# A nanobody against a Flavobacterium zinc ribbon protein

The target is a putative zinc ribbon domain-containing protein from Flavobacterium: MENKILCQSCGMPLDTEAVKGTEKNGLKNNEYCKYCYENGAFKDSNMNLDEMRNNVKNQMKKLELHENAIQKAVNILPMLKRWKS

The starting nanobody is: QVQLVESGGGVVQPGRSLRLSCAASGFTDSIIGPGWYRQAPGKQRELVASILPFIDYIYYADSVKGRFTISRDNSKNTMYLQMNSLKPEDTAVYYCAKKFLGDYGEPVSVWGQGTQVTVSS

The site combines target loops, carrying L6, M12, P13, K34, Y35 and H66, with a helical surface that includes L63, A69, K72, A73 and I76. Numbering runs sequentially along each chain and follows no antibody scheme. All structures and binding effects here are predicted rather than measured. Each variant is compared with the parent sequence, meaning the best design so far.

## CDR2 between loop and helix

The first variant combines F to Y at position 54 with F to V at position 100, and it ranks worse. Either ring at 54 lies against target L6 and P13, and either side chain at 100 only grazes target L63. Elsewhere, binder D103 loses its salt bridge to target K34. That may be the cost, but I cannot assign it to one substitution.

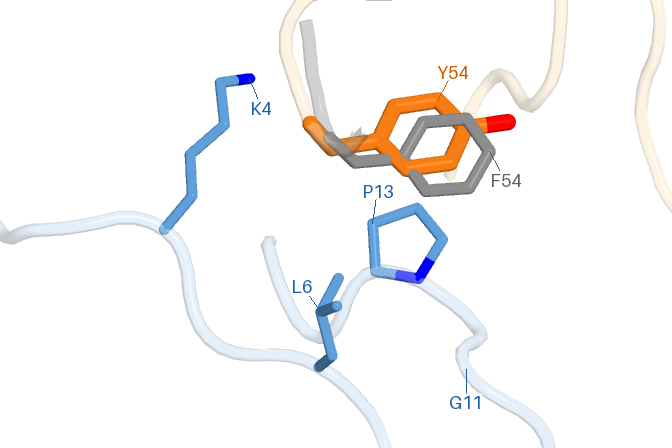
F to Y at position 54 near target L6 and P13, with the old side chain gray, the new one orange and target residues blue. Dashes in these pictures mark polar contacts in a single prediction; the discussion ignores those that don't recur across predictions.

L to W at position 52 with I to M at position 55 is predicted to weaken binding greatly. In the parent sequence, I55 sits against target A69, K72, A73 and I76, while L52 just reaches target L65 and A69. The variant cannot be placed reliably, so crowding against this helix is only a guess.

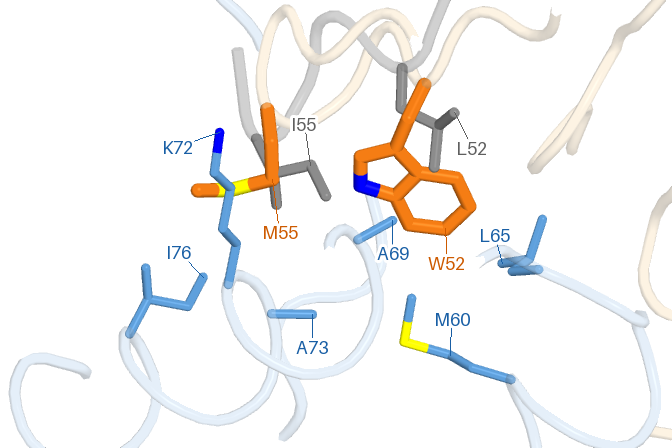
L to W at position 52 and I to M at position 55, with target L65, A69, K72 and I76.

Pairing L to W at position 52 with I to V at position 55 also ranks far worse. Again no dependable complex emerges. The shared, bulky tryptophan is a suspect, although both variants also alter the isoleucine that fits against the helix.

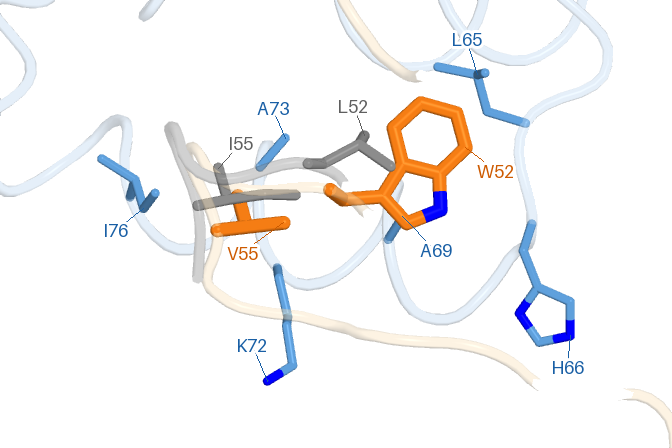
L to W at position 52 and I to V at position 55, with target L65, A69, K72 and I76.

## CDR3 at target M12 and Y35

With L to E at position 52 and L to N at position 101, the nanobody is far less likely to bind, by the model. Binder L101 normally contacts target M12, Y35 and L63, and makes a backbone hydrogen bond to Y35. The new arrangement is uncertain, but both substitutions put polar groups near largely nonpolar surface.

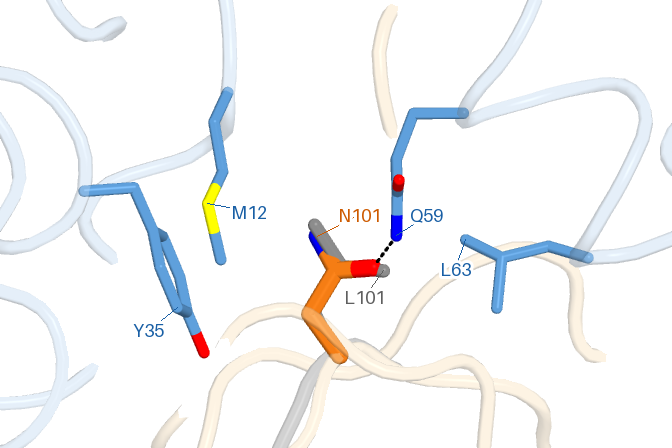
L to N at position 101, with target M12, Y35 and L63.

On its own, L to G at position 101 is expected to reduce affinity. Glycine has no side chain to cover those three target residues and makes the loop more flexible. Either effect could explain why the model finds no convincing placement.

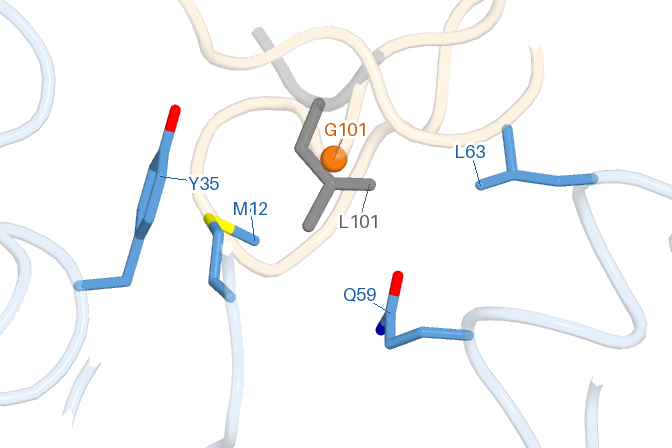
L to G at position 101, with target M12, Y35 and L63.

For I to M at position 32 plus L to T at position 101, predicted binding is weaker. The short, polar threonine still touches target Y35 but loses M12, L63 and the backbone hydrogen bond. The methionine keeps target L63 and trades M12 for P13. Neither position now covers target M12, which plausibly outweighs a new contact between framework L47 and target H66.

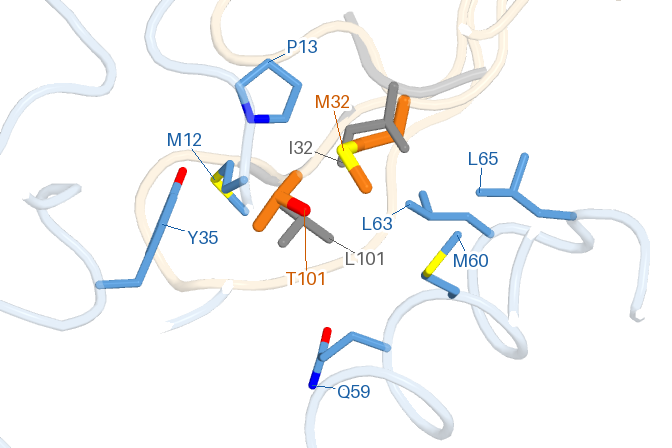
I to M at position 32 and L to T at position 101, with target M12, P13, Y35 and L63.

## The CDR2 aromatics

Y to F at position 57 with G to S at position 102 ranks about the same, and the parent sequence stays. The phenylalanine rests against target H66 instead of hydrogen bonding to it, keeping target N68 and A69 but not K72. The serine preserves the backbone hydrogen bond to target Y35. Elsewhere, binder N74 gains a hydrogen bond to target E2 while binder R72 nears the like-charged target K4, so gains and losses may cancel.

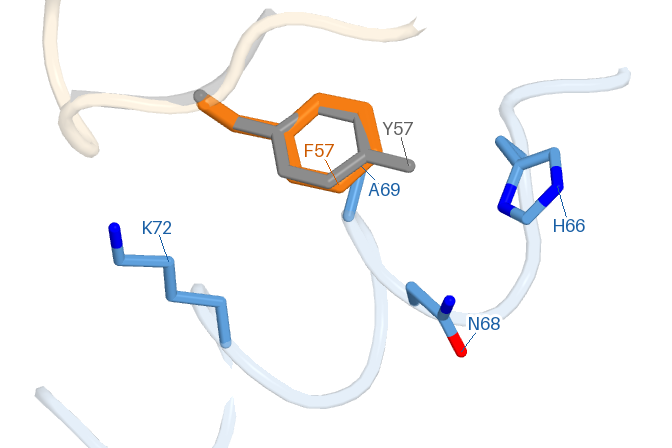
Y to F at position 57, with target H66, N68, A69 and K72.

F to I at position 54 together with Y to T at position 59 is predicted to weaken binding. The threonine retains target H66, but the isoleucine reaches only L6 of the target's L6 and P13 pair. Binder I55 also loses much of its hold on the helix while the framework gains contacts, suggesting that the whole nanobody shifts.

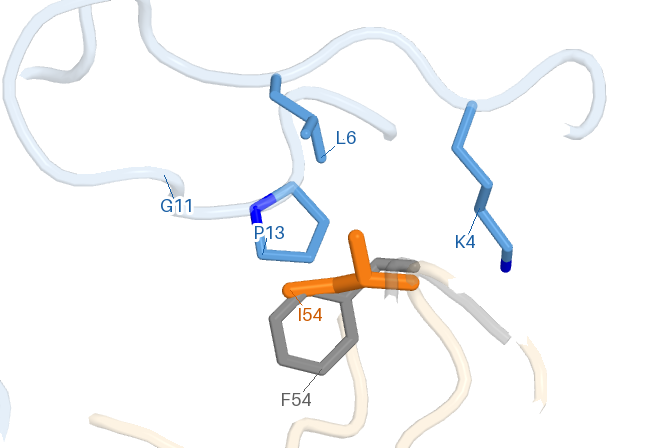
F to I at position 54, with target L6 and P13.

## Around target L63

P to M at position 107 ranks worse. The proline lies against target K62 and L63, and the variant has no reliable bound structure. I suspect the ring both supplies a compact contact and restrains CDR3, which a flexible methionine would do poorly.

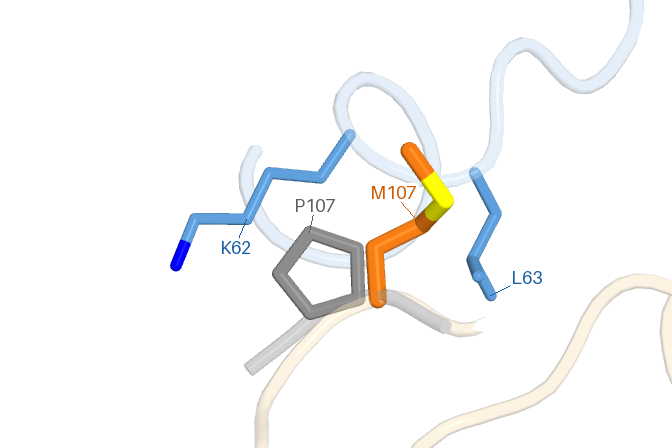
P to M at position 107, with target K62 and L63.

I to L at position 32 with P to K at position 53 is expected to enhance affinity, and this becomes the parent sequence. Leucine keeps target M12 and L63 and adds P13, whereas the lysine only brushes target E2 and K4. Broader nonpolar packing is an attractive explanation, though the two substitutions are not separated.

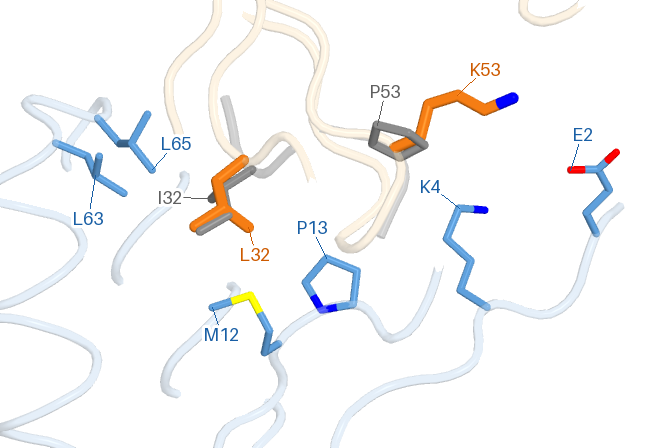
I to L at position 32 and P to K at position 53, with target K4, M12, P13 and L63.

## Polar contacts at target K34 and H66

After D to E at position 103, predicted binding is weaker. The aspartate forms a salt bridge with target K34, while glutamate hardly meets K34 or Y35. The charge is unchanged, so the extra methylene probably misplaces the carboxylate.

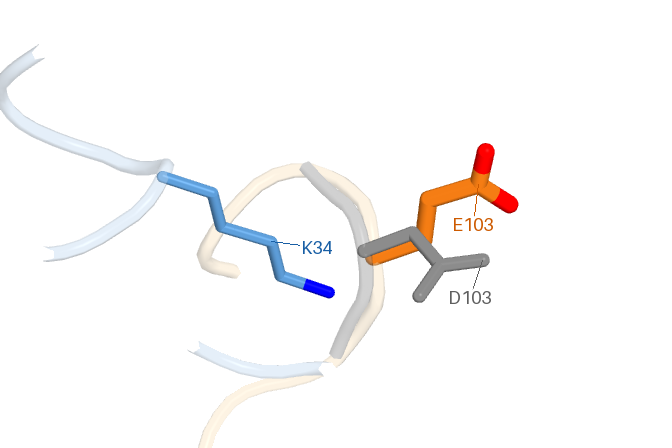
D to E at position 103, with target K34.

Y to R at position 57 makes the nanobody much less likely to bind, by the model. The tyrosine hydrogen bonds to target H66 and covers N68 and A69. The variant gives no trustworthy complex, but arginine lacks the aromatic ring and might be repelled by nearby target K72.

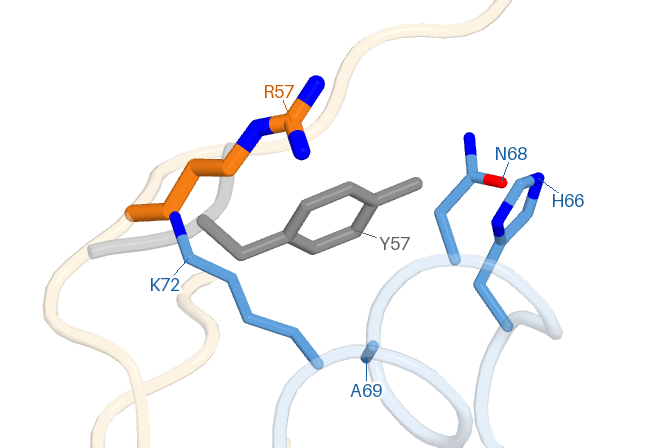
Y to R at position 57, with target H66, N68, A69 and K72.

## CDR1 and the helix-facing side of CDR2

P to S at position 34 ranks better and is carried forward. Neither residue makes a stable contact with the target. Binder L52 now settles against target L65 and A69, while binder L32 loses target L63. The benefit looks indirect, perhaps because releasing the proline lets neighbouring loops adjust.

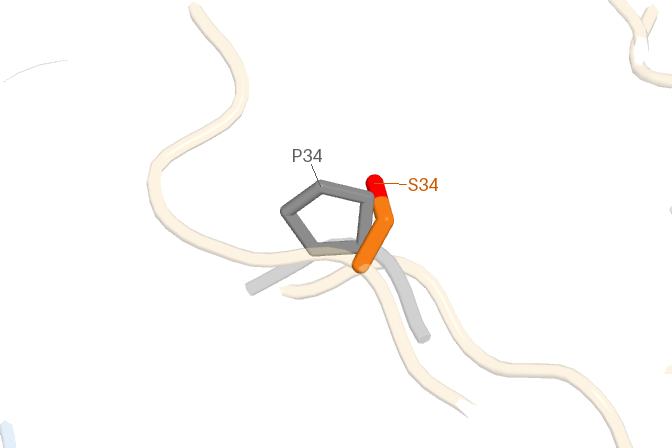
P to S at position 34, with no target residue close enough to draw.

K to W at position 53 combined with I to M at position 55 is expected to reduce affinity sharply. In the current parent sequence the lysine leans on target K4, which tryptophan only skims. Methionine loses target I76 and the backbone hydrogen bond to K72. The disturbance seems to spread along CDR2, since binder F54 loses target L6 and binder D56 loses its own backbone bond to target K72.

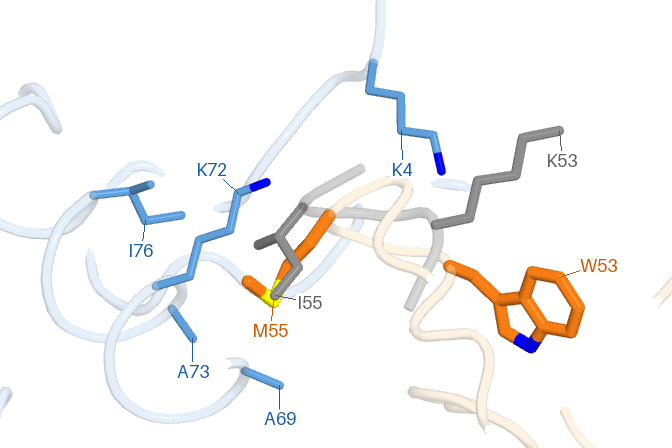
K to W at position 53 and I to M at position 55, with target K4, K72 and I76.

I to V at position 55 alone ranks worse. Valine keeps target K72 and A73 but no longer reaches A69 or I76. Binder F54 and D56 suffer the same losses as in the previous variant, although new contacts form with target M60 and N68. Isoleucine's one extra carbon appears to help seat the whole loop.

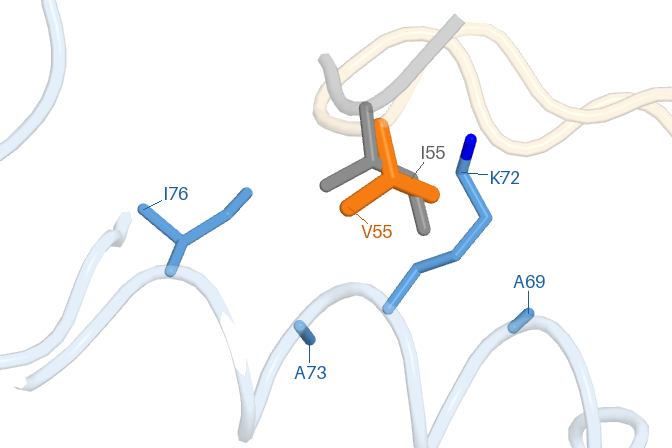
I to V at position 55, with target A69, K72, A73 and I76.

D to Y at position 29 with K to P at position 53 is predicted to strengthen binding, and both enter the parent sequence. Position 29 gives up a marginal contact with target T16, the restored proline scarcely meets target K4, and binder K99 gains target L65. These contacts do not clearly explain the result, though lysine at 53 is evidently dispensable here.

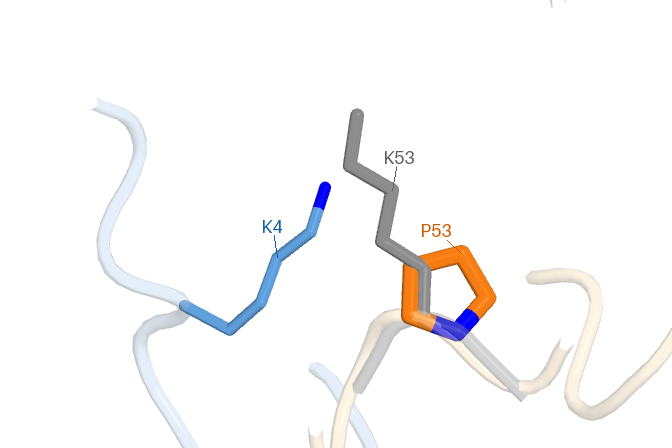
K to P at position 53, with target K4.

With I to T at position 55 and Y to F at position 57, predicted binding is far weaker. Threonine retains only a glancing contact with target K72, phenylalanine cannot hydrogen bond to target H66, and binder L52, F54 and D56 all lose contacts. Since phenylalanine at 57 is tolerated in an earlier pairing, I suspect mainly the smaller, polar residue at 55.

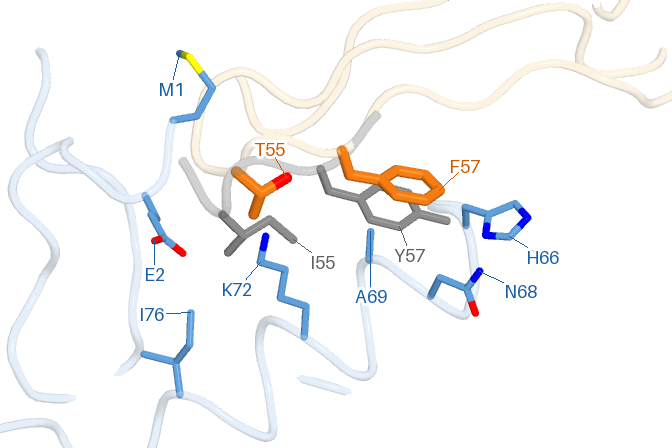
I to T at position 55 and Y to F at position 57, with target H66, A69, K72 and I76.

L to F at position 32 plus I to V at position 55 ranks far worse. The model offers no firm placement. Valine alone carries a smaller penalty in an earlier parent sequence, so the ring may add strain where leucine fits against target M12 and P13.

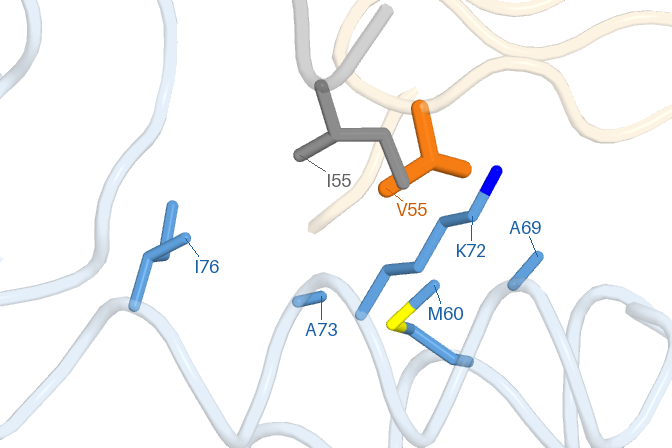
I to V at position 55, with target M60, A69, K72, A73 and I76.

## CDR3 beside target Y35

Y to F at position 104 leaves predicted binding essentially unchanged and is not kept. Both rings make only passing contact with target Y35, so the hydroxyl probably contributes little.

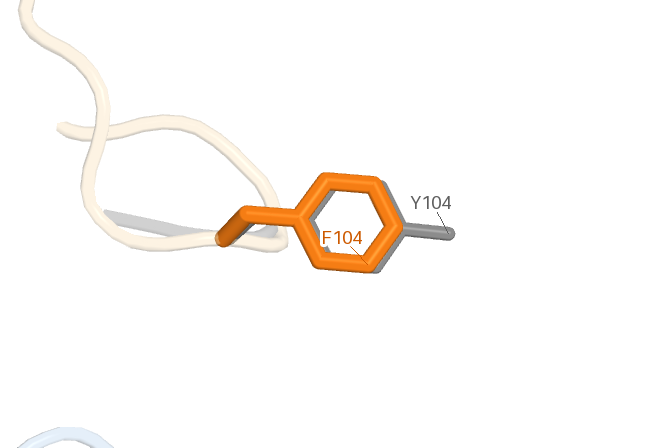
Y to F at position 104, with no target residue close enough to draw.

## The whole interface

The best design carries D to Y at position 29, I to L at position 32 and P to S at position 34. It ranks far better than the start, and its interface is confidently predicted.

Its sequence is: QVQLVESGGGVVQPGRSLRLSCAASGFTYSILGSGWYRQAPGKQRELVASILPFIDYIYYADSVKGRFTISRDNSKNTMYLQMNSLKPEDTAVYYCAKKFLGDYGEPVSVWGQGTQVTVSS

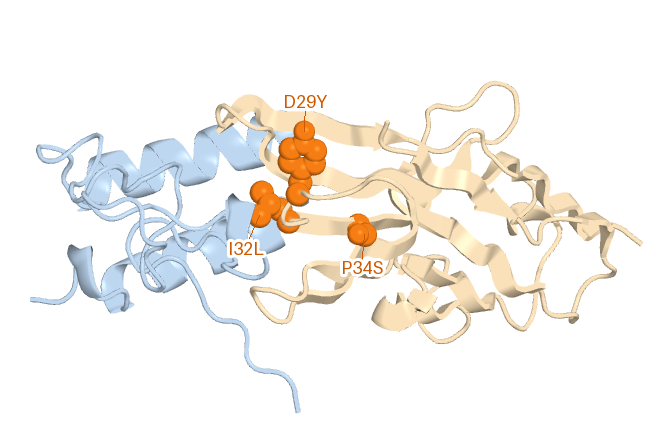
The final complex, with the target pale blue, the binder pale orange and side chains that differ from the start as orange spheres.

The predictions favor closely fitted nonpolar side chains on two target patches. On the helix from A69 to I76, the binder does best with isoleucine at 55, supported by leucine at 52 and an aromatic ring at 57. On the target loops, the preferred set is phenylalanine at 54 over L6 and P13, leucine at 32 over M12 and P13, and leucine at 101 over M12 and Y35.

Around these, the model favors aspartate at 103 near target K34, proline at 107 against target K62 and L63, and serine over proline at binder position 34, outside the contact surface. It disfavors shortening 55 or stripping the side chain from 101, and placing arginine at 57. Polar residues at 55 or 101 and large rings at 32 or 52 also look best avoided, although that evidence comes only from paired substitutions.